# A minibinder against an Rpn family nuclease

The starting design was an 87-residue minibinder that laid its second and third helices along a helical stretch of its target, an Rpn family recombination-promoting nuclease/putative transposase from Lachnospiraceae.

Target: MRFLSGKSQKEFENMAKKDEYIEEAYNELKKLSLDEKKRLEYEARERALHDYNTQMQSAERRGAHETLMRLAVNMAGKGKSLEEIAEVLDLDTDEVKGLLKESQQSNHMHVLQ

Starting design: SEDEEEKEVVDALLEDINSLLEQIKKNPGSALKAMERFQQIIHNAIDEYAGDNPKLAKILVKLFKFFNKIARKIFDEFVEEILEEEQ

The two are predicted to dock like this:
């Protein structure tokens, strides 16, 4: 069974005002369209909630990376060793080197832009 | 002293955490914005204190991760509750 479009629904509403039989048939079709609308609204809500949760996961990962990088840069600027920074961040020294190198490359790219 | 500075910073951050988590409980749709707000608060504390204080730096990382974990948990529980009612 096909569900009514918005244009067809408005035209059908006008016809229903003219005849009790047509009004009864319209109410049955409206009920079926409402059930499909409810199902589509549930599916849209589920998708929106999933998308928002995915955005939160992405924000968490990016935020953690940016926070560790900001801390590594600040500690390095104060003369802390790679080993000291790695211990604070719970990373190995190669990971700290990567954060510091990424920070320098980001500044270089910003200047060129 | 360094211990007193750490206590003052941590106490202020815990108040911020409580405030933002209550905001999320009242309006779970604000979770993403609250996570971004707390990240900025942590970055400000890093800029101001953490380069000279490795112990505080470690605490700041732990508080940031803690907040994000709890914020996500609150939102996930809200989503589960809504979807279960619809099923």
């Amino acid at each position: 069974m096909r569900f009514l479009s918005g244009k067809s629904q408005k035209e059908f509403e006008n016809m229903a005002k003219k005849d009790e039989y047509i009004e009864e048939a319209y109410n049955e079709l409206k009920k079926l369209s409402l059930d499909e609308k409810k199902r589509l609204e549930y599916e849209a809500r589920e998708r929106a909630l999933h998308d928002y949760n995915t955005q939160m996961q992405s924000a968490e990962r990016r935020g953690a990376h940016e926070t560790l990088m900001r801390l590594a840069v600040n500690m390095a600027g104060k003369g802390k060793s790679l080993e000291e920074i790695a211990e604070v961040l719970d990373l190995d020294t190669d990971e700290v080197k990567g954060l510091l190198k990424e920070s320098q490359q980001s500044n270089h790219m910003h200047v060129l832009q | 002293s360094e211990d007193e500075e750490e206590k003052e910073v941590v106490d202020a951050l815990l108040e911020d955490i409580n405030s933002l988590l209550e905001q999320i409980k009242k309006n779970p749709g604000s979770a993403l914005k609250a996570m971004e707000r707390f990240q900025q608060i942590i970055h400000n504390a890093i800029d101001e204190y953490a380069g000279d204080n490795p112990k505080l730096a470690k605490i700041l990382v732990k508080l940031f991760k803690f907040f994000n974990k709890i914020a996500r948990k609150i939102f996930d529980e809200f989503v589960e509750e809504i979807l279960e009612e619809e099923q």

The binder's helix 2 followed the target from Y52 to K78, and helix 3 ran back toward target Y42. Nonpolar packing and salt bridges both featured along the way. All structures and binding effects here are model predictions, and experiments might show something different.

## Trial 1: D47E and I82L

Binder D47 formed a salt bridge with target R70, while I82 grazed target R45 and L49. The D47E/I82L form was predicted to grip far less tightly than the starting design. It could not be placed reliably on the target, so contacts cannot explain the drop.

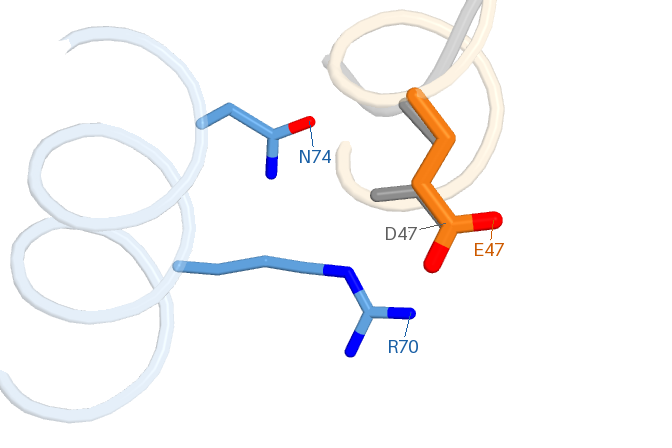
D47E overlaid on the earlier pose, with the old side chain gray, the new one orange, and target R70 and N74 blue. Each close-up shows one of several predicted models, with close polar atoms joined by dashes; the description keeps to bonds found in a majority of the models.

## Trial 2: G29F and E86S

In helix 2, G29 hydrogen-bonded through its backbone to target Y52; in helix 3, E86 touched target Y42 and paired with R45. The variant's predicted affinity increased, and it became the working design. F29 kept the backbone bond and added packing against target L49 and Y52, while S86 still touched Y42 and hydrogen-bonded to R45. The new ring plausibly helped by covering nonpolar surface, though neither change was tested alone.

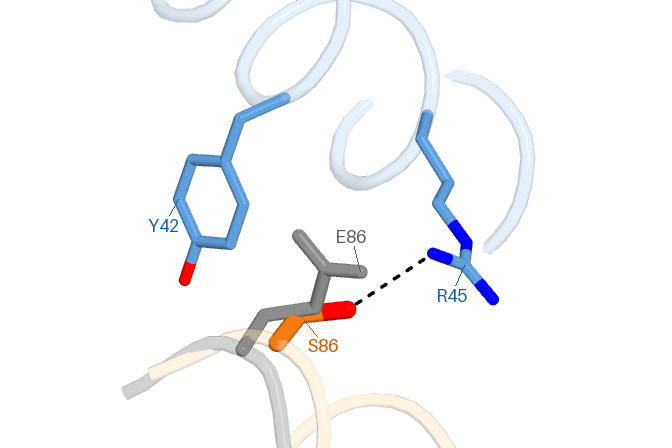
E86S beside target Y42 and R45.

## Trial 3: L32F and D76P

Binder L32 nestled against target Y52, Q55 and M56, and D76 brushed target N53. In the model, these changes appeared to leave the binder much worse at binding. F32 lay against target M56 and A59, losing the backbone bond to Y52. The ring may have been too bulky, and proline may have distorted helix 3.

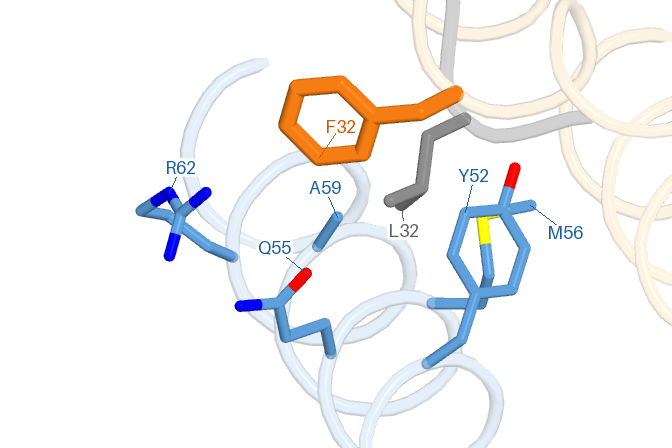
L32F among target Y52, Q55, M56 and A59.

## Trial 4: K58R and I82L

In helix 3, K58 rested on target V88, and I82 skimmed target R45 and L49. This form was predicted to grip about as tightly as the working design, and was not kept. R58 still met V88, and L82 settled against R45 and L49. Both changes preserved side-chain character, which probably explains the tolerance.

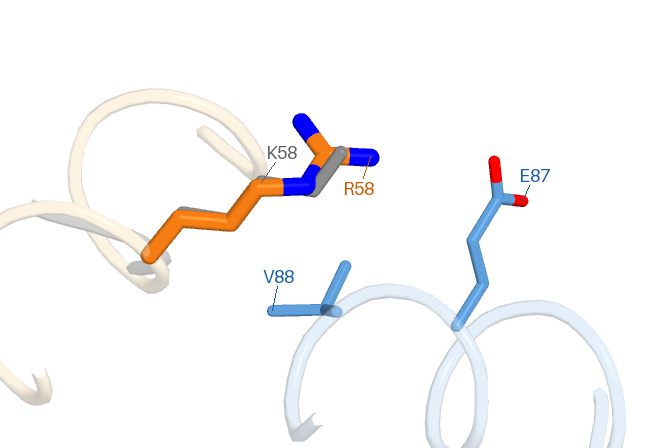
K58R near target E87 and V88.

## Trial 5: M35R and Q39V

In helix 2, M35 covered target M56, A59 and E60, while Q39 touched target G63 and hydrogen-bonded to E66. The variant's computed affinity decreased. R35 gained a salt bridge to E60 but left M56, V39 lost the hydrogen bond, and some helix 3 packing disappeared. The new charge pair apparently could not repay those losses.

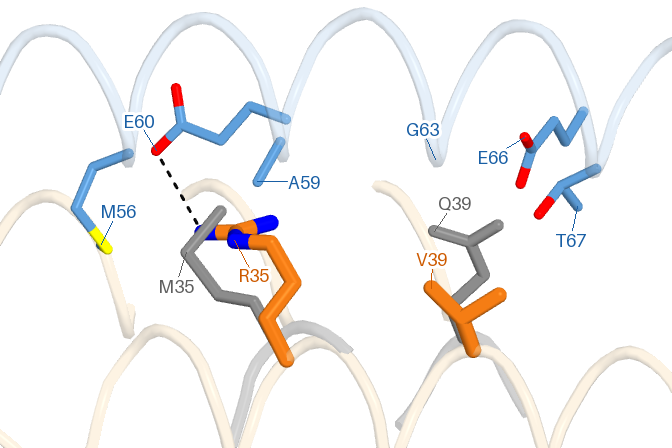
M35R and Q39V with target M56, E60, G63 and E66.

## Trial 6: M35Q and D52E

Binder M35 lay across target M56, A59 and E60, and D52 leaned on target K78 in a salt bridge. The changes appeared to make the modelled binder worse at binding. Q35 made only glancing contact, and binder E52 kept the bridge without the packing. Polar glutamine may be a poor substitute for methionine on this surface.

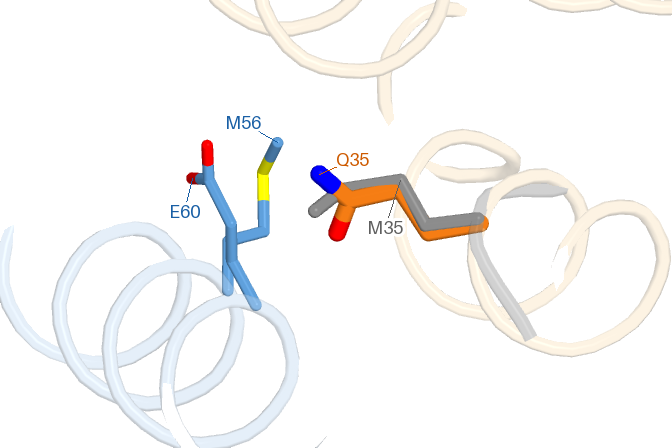
M35Q near target M56 and E60, with the old binder overlaid on the new pose.

## Trial 7: Q39H and A50M

Binder Q39 met target G63 and E66, while A50 scarcely reached target L71 and M75. The Q39H/A50M form was expected to grip less tightly. M50 packed against L71, but H39 lost the hydrogen bond to E66, and binder F29 and M35 lost some packing. The larger side chains may have nudged helix 2 out of place.

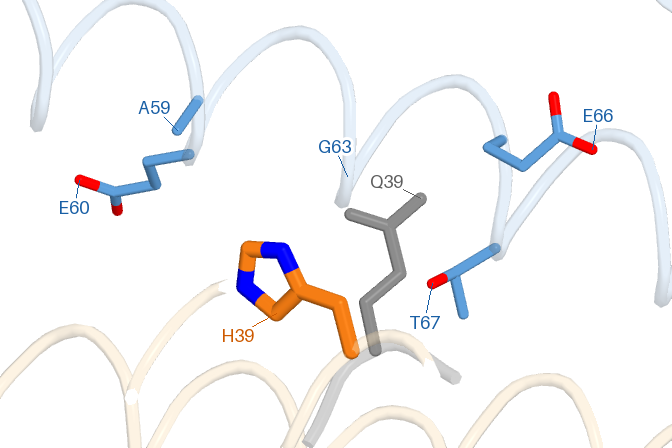
Q39H beside target G63, E66 and T67.

## Trial 8: P54L and A71V

In helix 3, P54 lightly touched target V88, as A71 did target M56. Predicted affinity was roughly maintained, and the working design stayed unchanged. L54 reached target K80 and V88, while V71 remained marginal. Extra packing at this edge of the interface seemed to count for little.

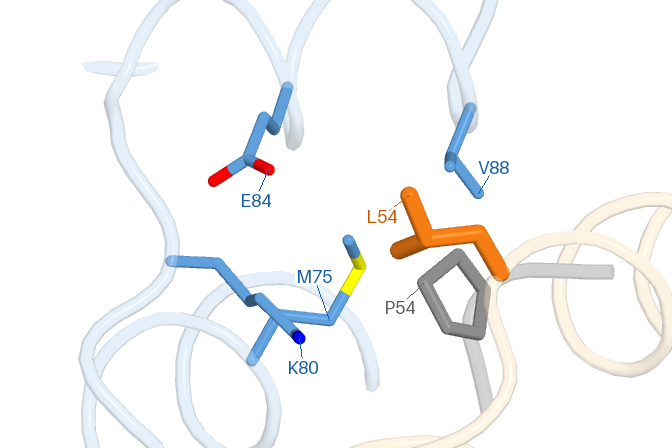
P54L near target K80 and V88.

## Trial 9: F29V and A57V

Binder F29 covered target L49 and Y52, and A57 sat against target L71. In the model, the pair appeared to leave the binder far worse at binding. No trustworthy bound arrangement emerged, so lost aromatic packing at position 29 and crowding at 57 are only guesses.

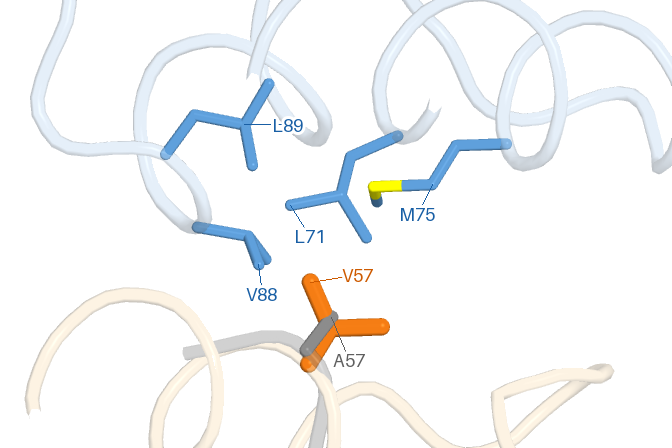
A57V with target L71, M75, V88 and L89.

## Trial 10: F29M and D52Q

At opposite ends of helix 2, F29 lay on target L49 and Y52, and D52 paired with target K78. This form's predicted grip was looser. M29 held Y52 but lost L49, and neutral Q52 gave up the salt bridge. A flexible chain may cover that nonpolar patch less well than a ring, though either change could be responsible.

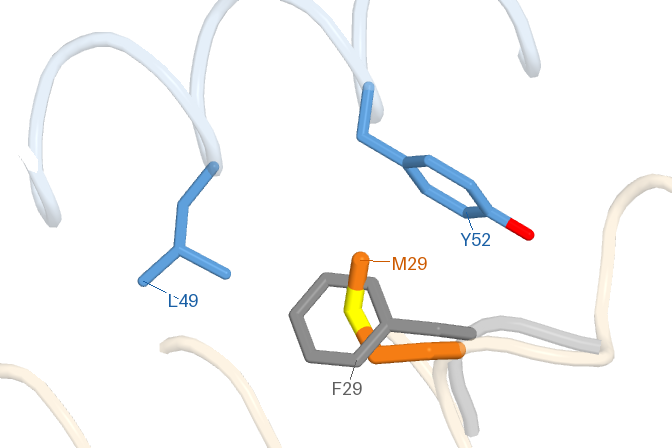
F29M beside target L49 and Y52.

## Trial 11: L32I and V79A

Binder L32 contacted target Y52, Q55 and M56, and V79 in helix 3 touched target L49. The variant's computed affinity increased, and both changes joined the working design. I32 and A79 kept the same partners, while binder I82 now packed against L49. A subtly better fit is possible, but such similar contacts do not clearly explain the gain.

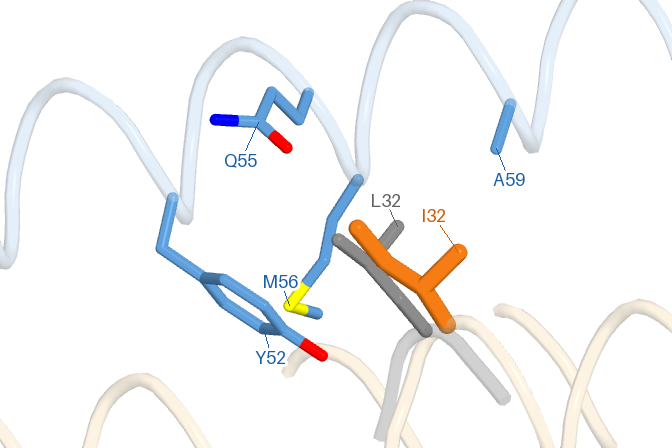
L32I among target Y52, Q55 and M56.

## Trial 12: F29V and D47S

Binder F29 spanned target L49 and Y52, and D47 bridged to target R70. These changes appeared to leave the modelled binder much worse at binding than the new working design. V29 retained only the backbone bond to Y52, and S47 hardly reached R70. Losing nonpolar cover and a charge pair together probably caused the drop.

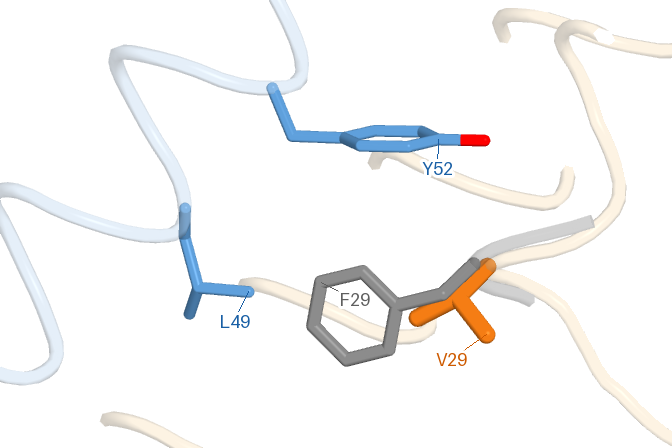
F29V near target L49 and Y52.

## Trial 13: F75W and A79V

In helix 3, F75 packed against target L49, Y52 and M56, and A79 against L49. This form was predicted to hold on about as tightly, and was set aside. Both positions kept their partners, and W75 added a hydrogen bond to target N53, but binder M35 and L83 lost some packing. Gains and losses may have cancelled.

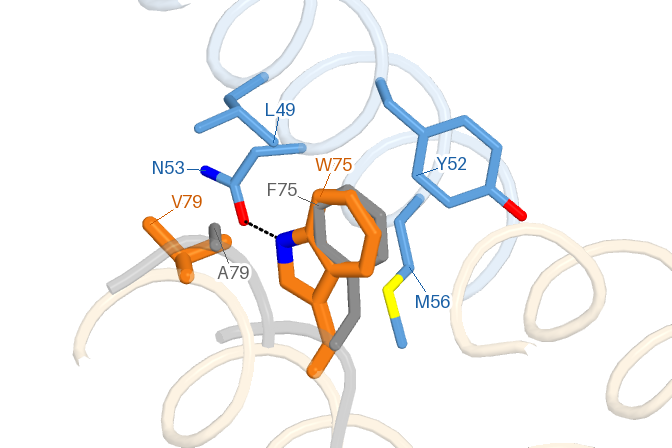
F75W and A79V with target L49, Y52, N53 and M56.

## Trial 14: I46M and I82Q

Binder I46 met target R70, L71 and N74, while I82 met target R45 and L49. Modelled affinity was essentially maintained, and neither change was carried forward. M46 packed against target T67 and L71, with a backbone bond to N74. Q82 largely let go, but binder F78 reached L49, perhaps compensating.

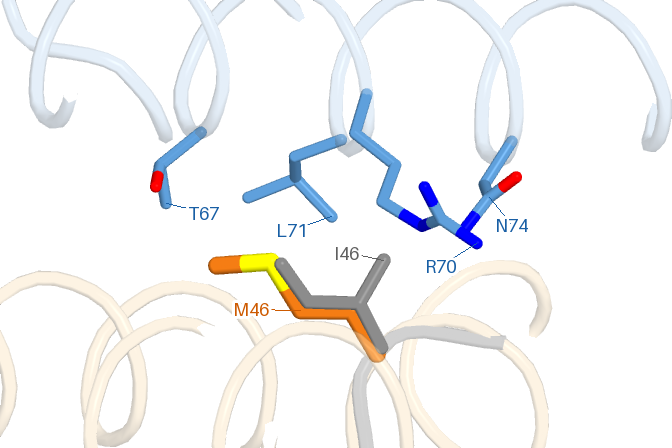
I46M among target T67, R70, L71 and N74.

## Trial 15: D52N and L83E

Binder D52 paired with target K78, and L83 lay among target Y42, R45, E46 and L49. In the model, the binder appeared no better or worse at binding, so the working design stood. N52 touched K78 without a salt bridge, and E83 packed only against the like-charged E46. These seemingly unfavorable contacts do not explain the tolerance.

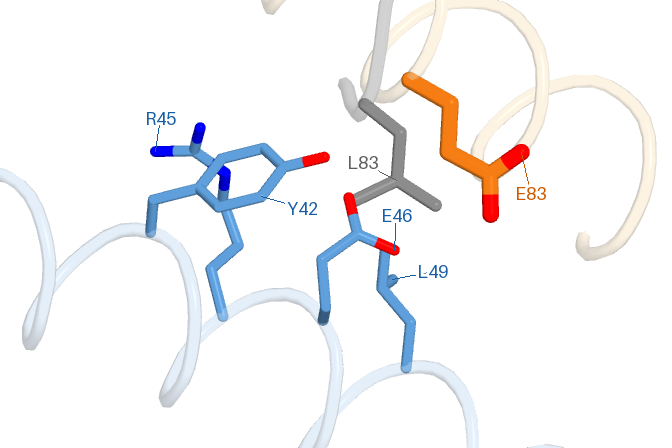
L83E beside target Y42, R45, E46 and L49.

## Trial 16: M35W and H43Q

Binder M35 touched target A59 and E60, while H43 lay against target E66, T67 and R70, hydrogen-bonding to T67. This form was predicted to grip far less tightly. W35 extended to target G63, but Q43 kept only R70, and binder Q39 switched its hydrogen bond from E66 to T67. Disturbing this central polar network probably hurt, as might tryptophan's bulk.

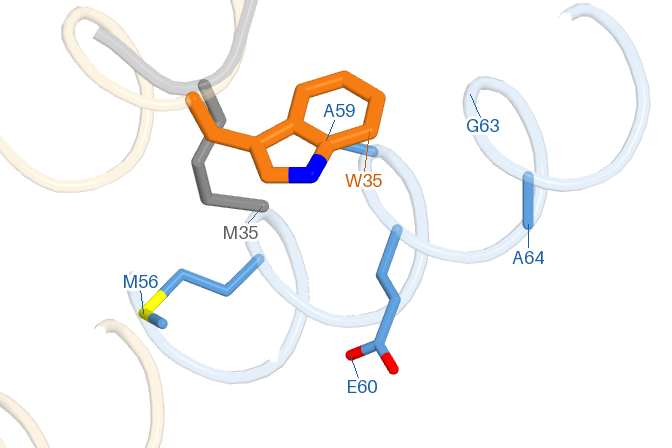
M35W with target A59, E60 and G63.

## The resulting design

The best design carried G29F, L32I, V79A and E86S. It was predicted to bind far better than the start, with a confidently modelled interface.

Final design: SEDEEEKEVVDALLEDINSLLEQIKKNPFSAIKAMERFQQIIHNAIDEYAGDNPKLAKILVKLFKFFNKIARKIFDEFAEEILEESQ

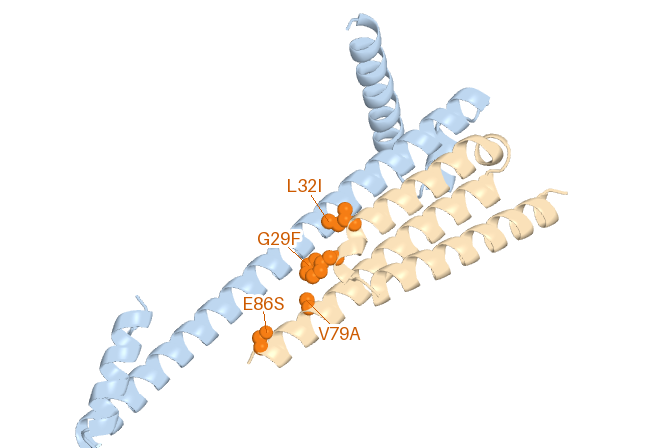
The whole final complex, with the target pale blue, the binder pale orange, and side chains that differ from the start as orange spheres.

## What this target wants

Because changes came in pairs, preferences at single positions are inferences. The predictions favor nonpolar cover over target L49, Y52 and M56: phenylalanine at binder position 29, isoleucine at 32 together with alanine at 79, and an aromatic ring at 75. Along helix 2, they favor methionine at 35, glutamine at 39 and histidine at 43, the latter two hydrogen-bonding to target E66 and T67, plus aspartate at 47 opposite target R70. Binder V61, F64 and R72 also line the interface but were never varied.

Binder positions 46, 54, 58, 71, 82 and 83 accepted substitutions without predicted gain, as did 52 with asparagine. The predictions argue against removing the ring at 29, adding bulk at 32 or 57, replacing M35, disturbing the central polar contacts, or putting proline in the middle of helix 3.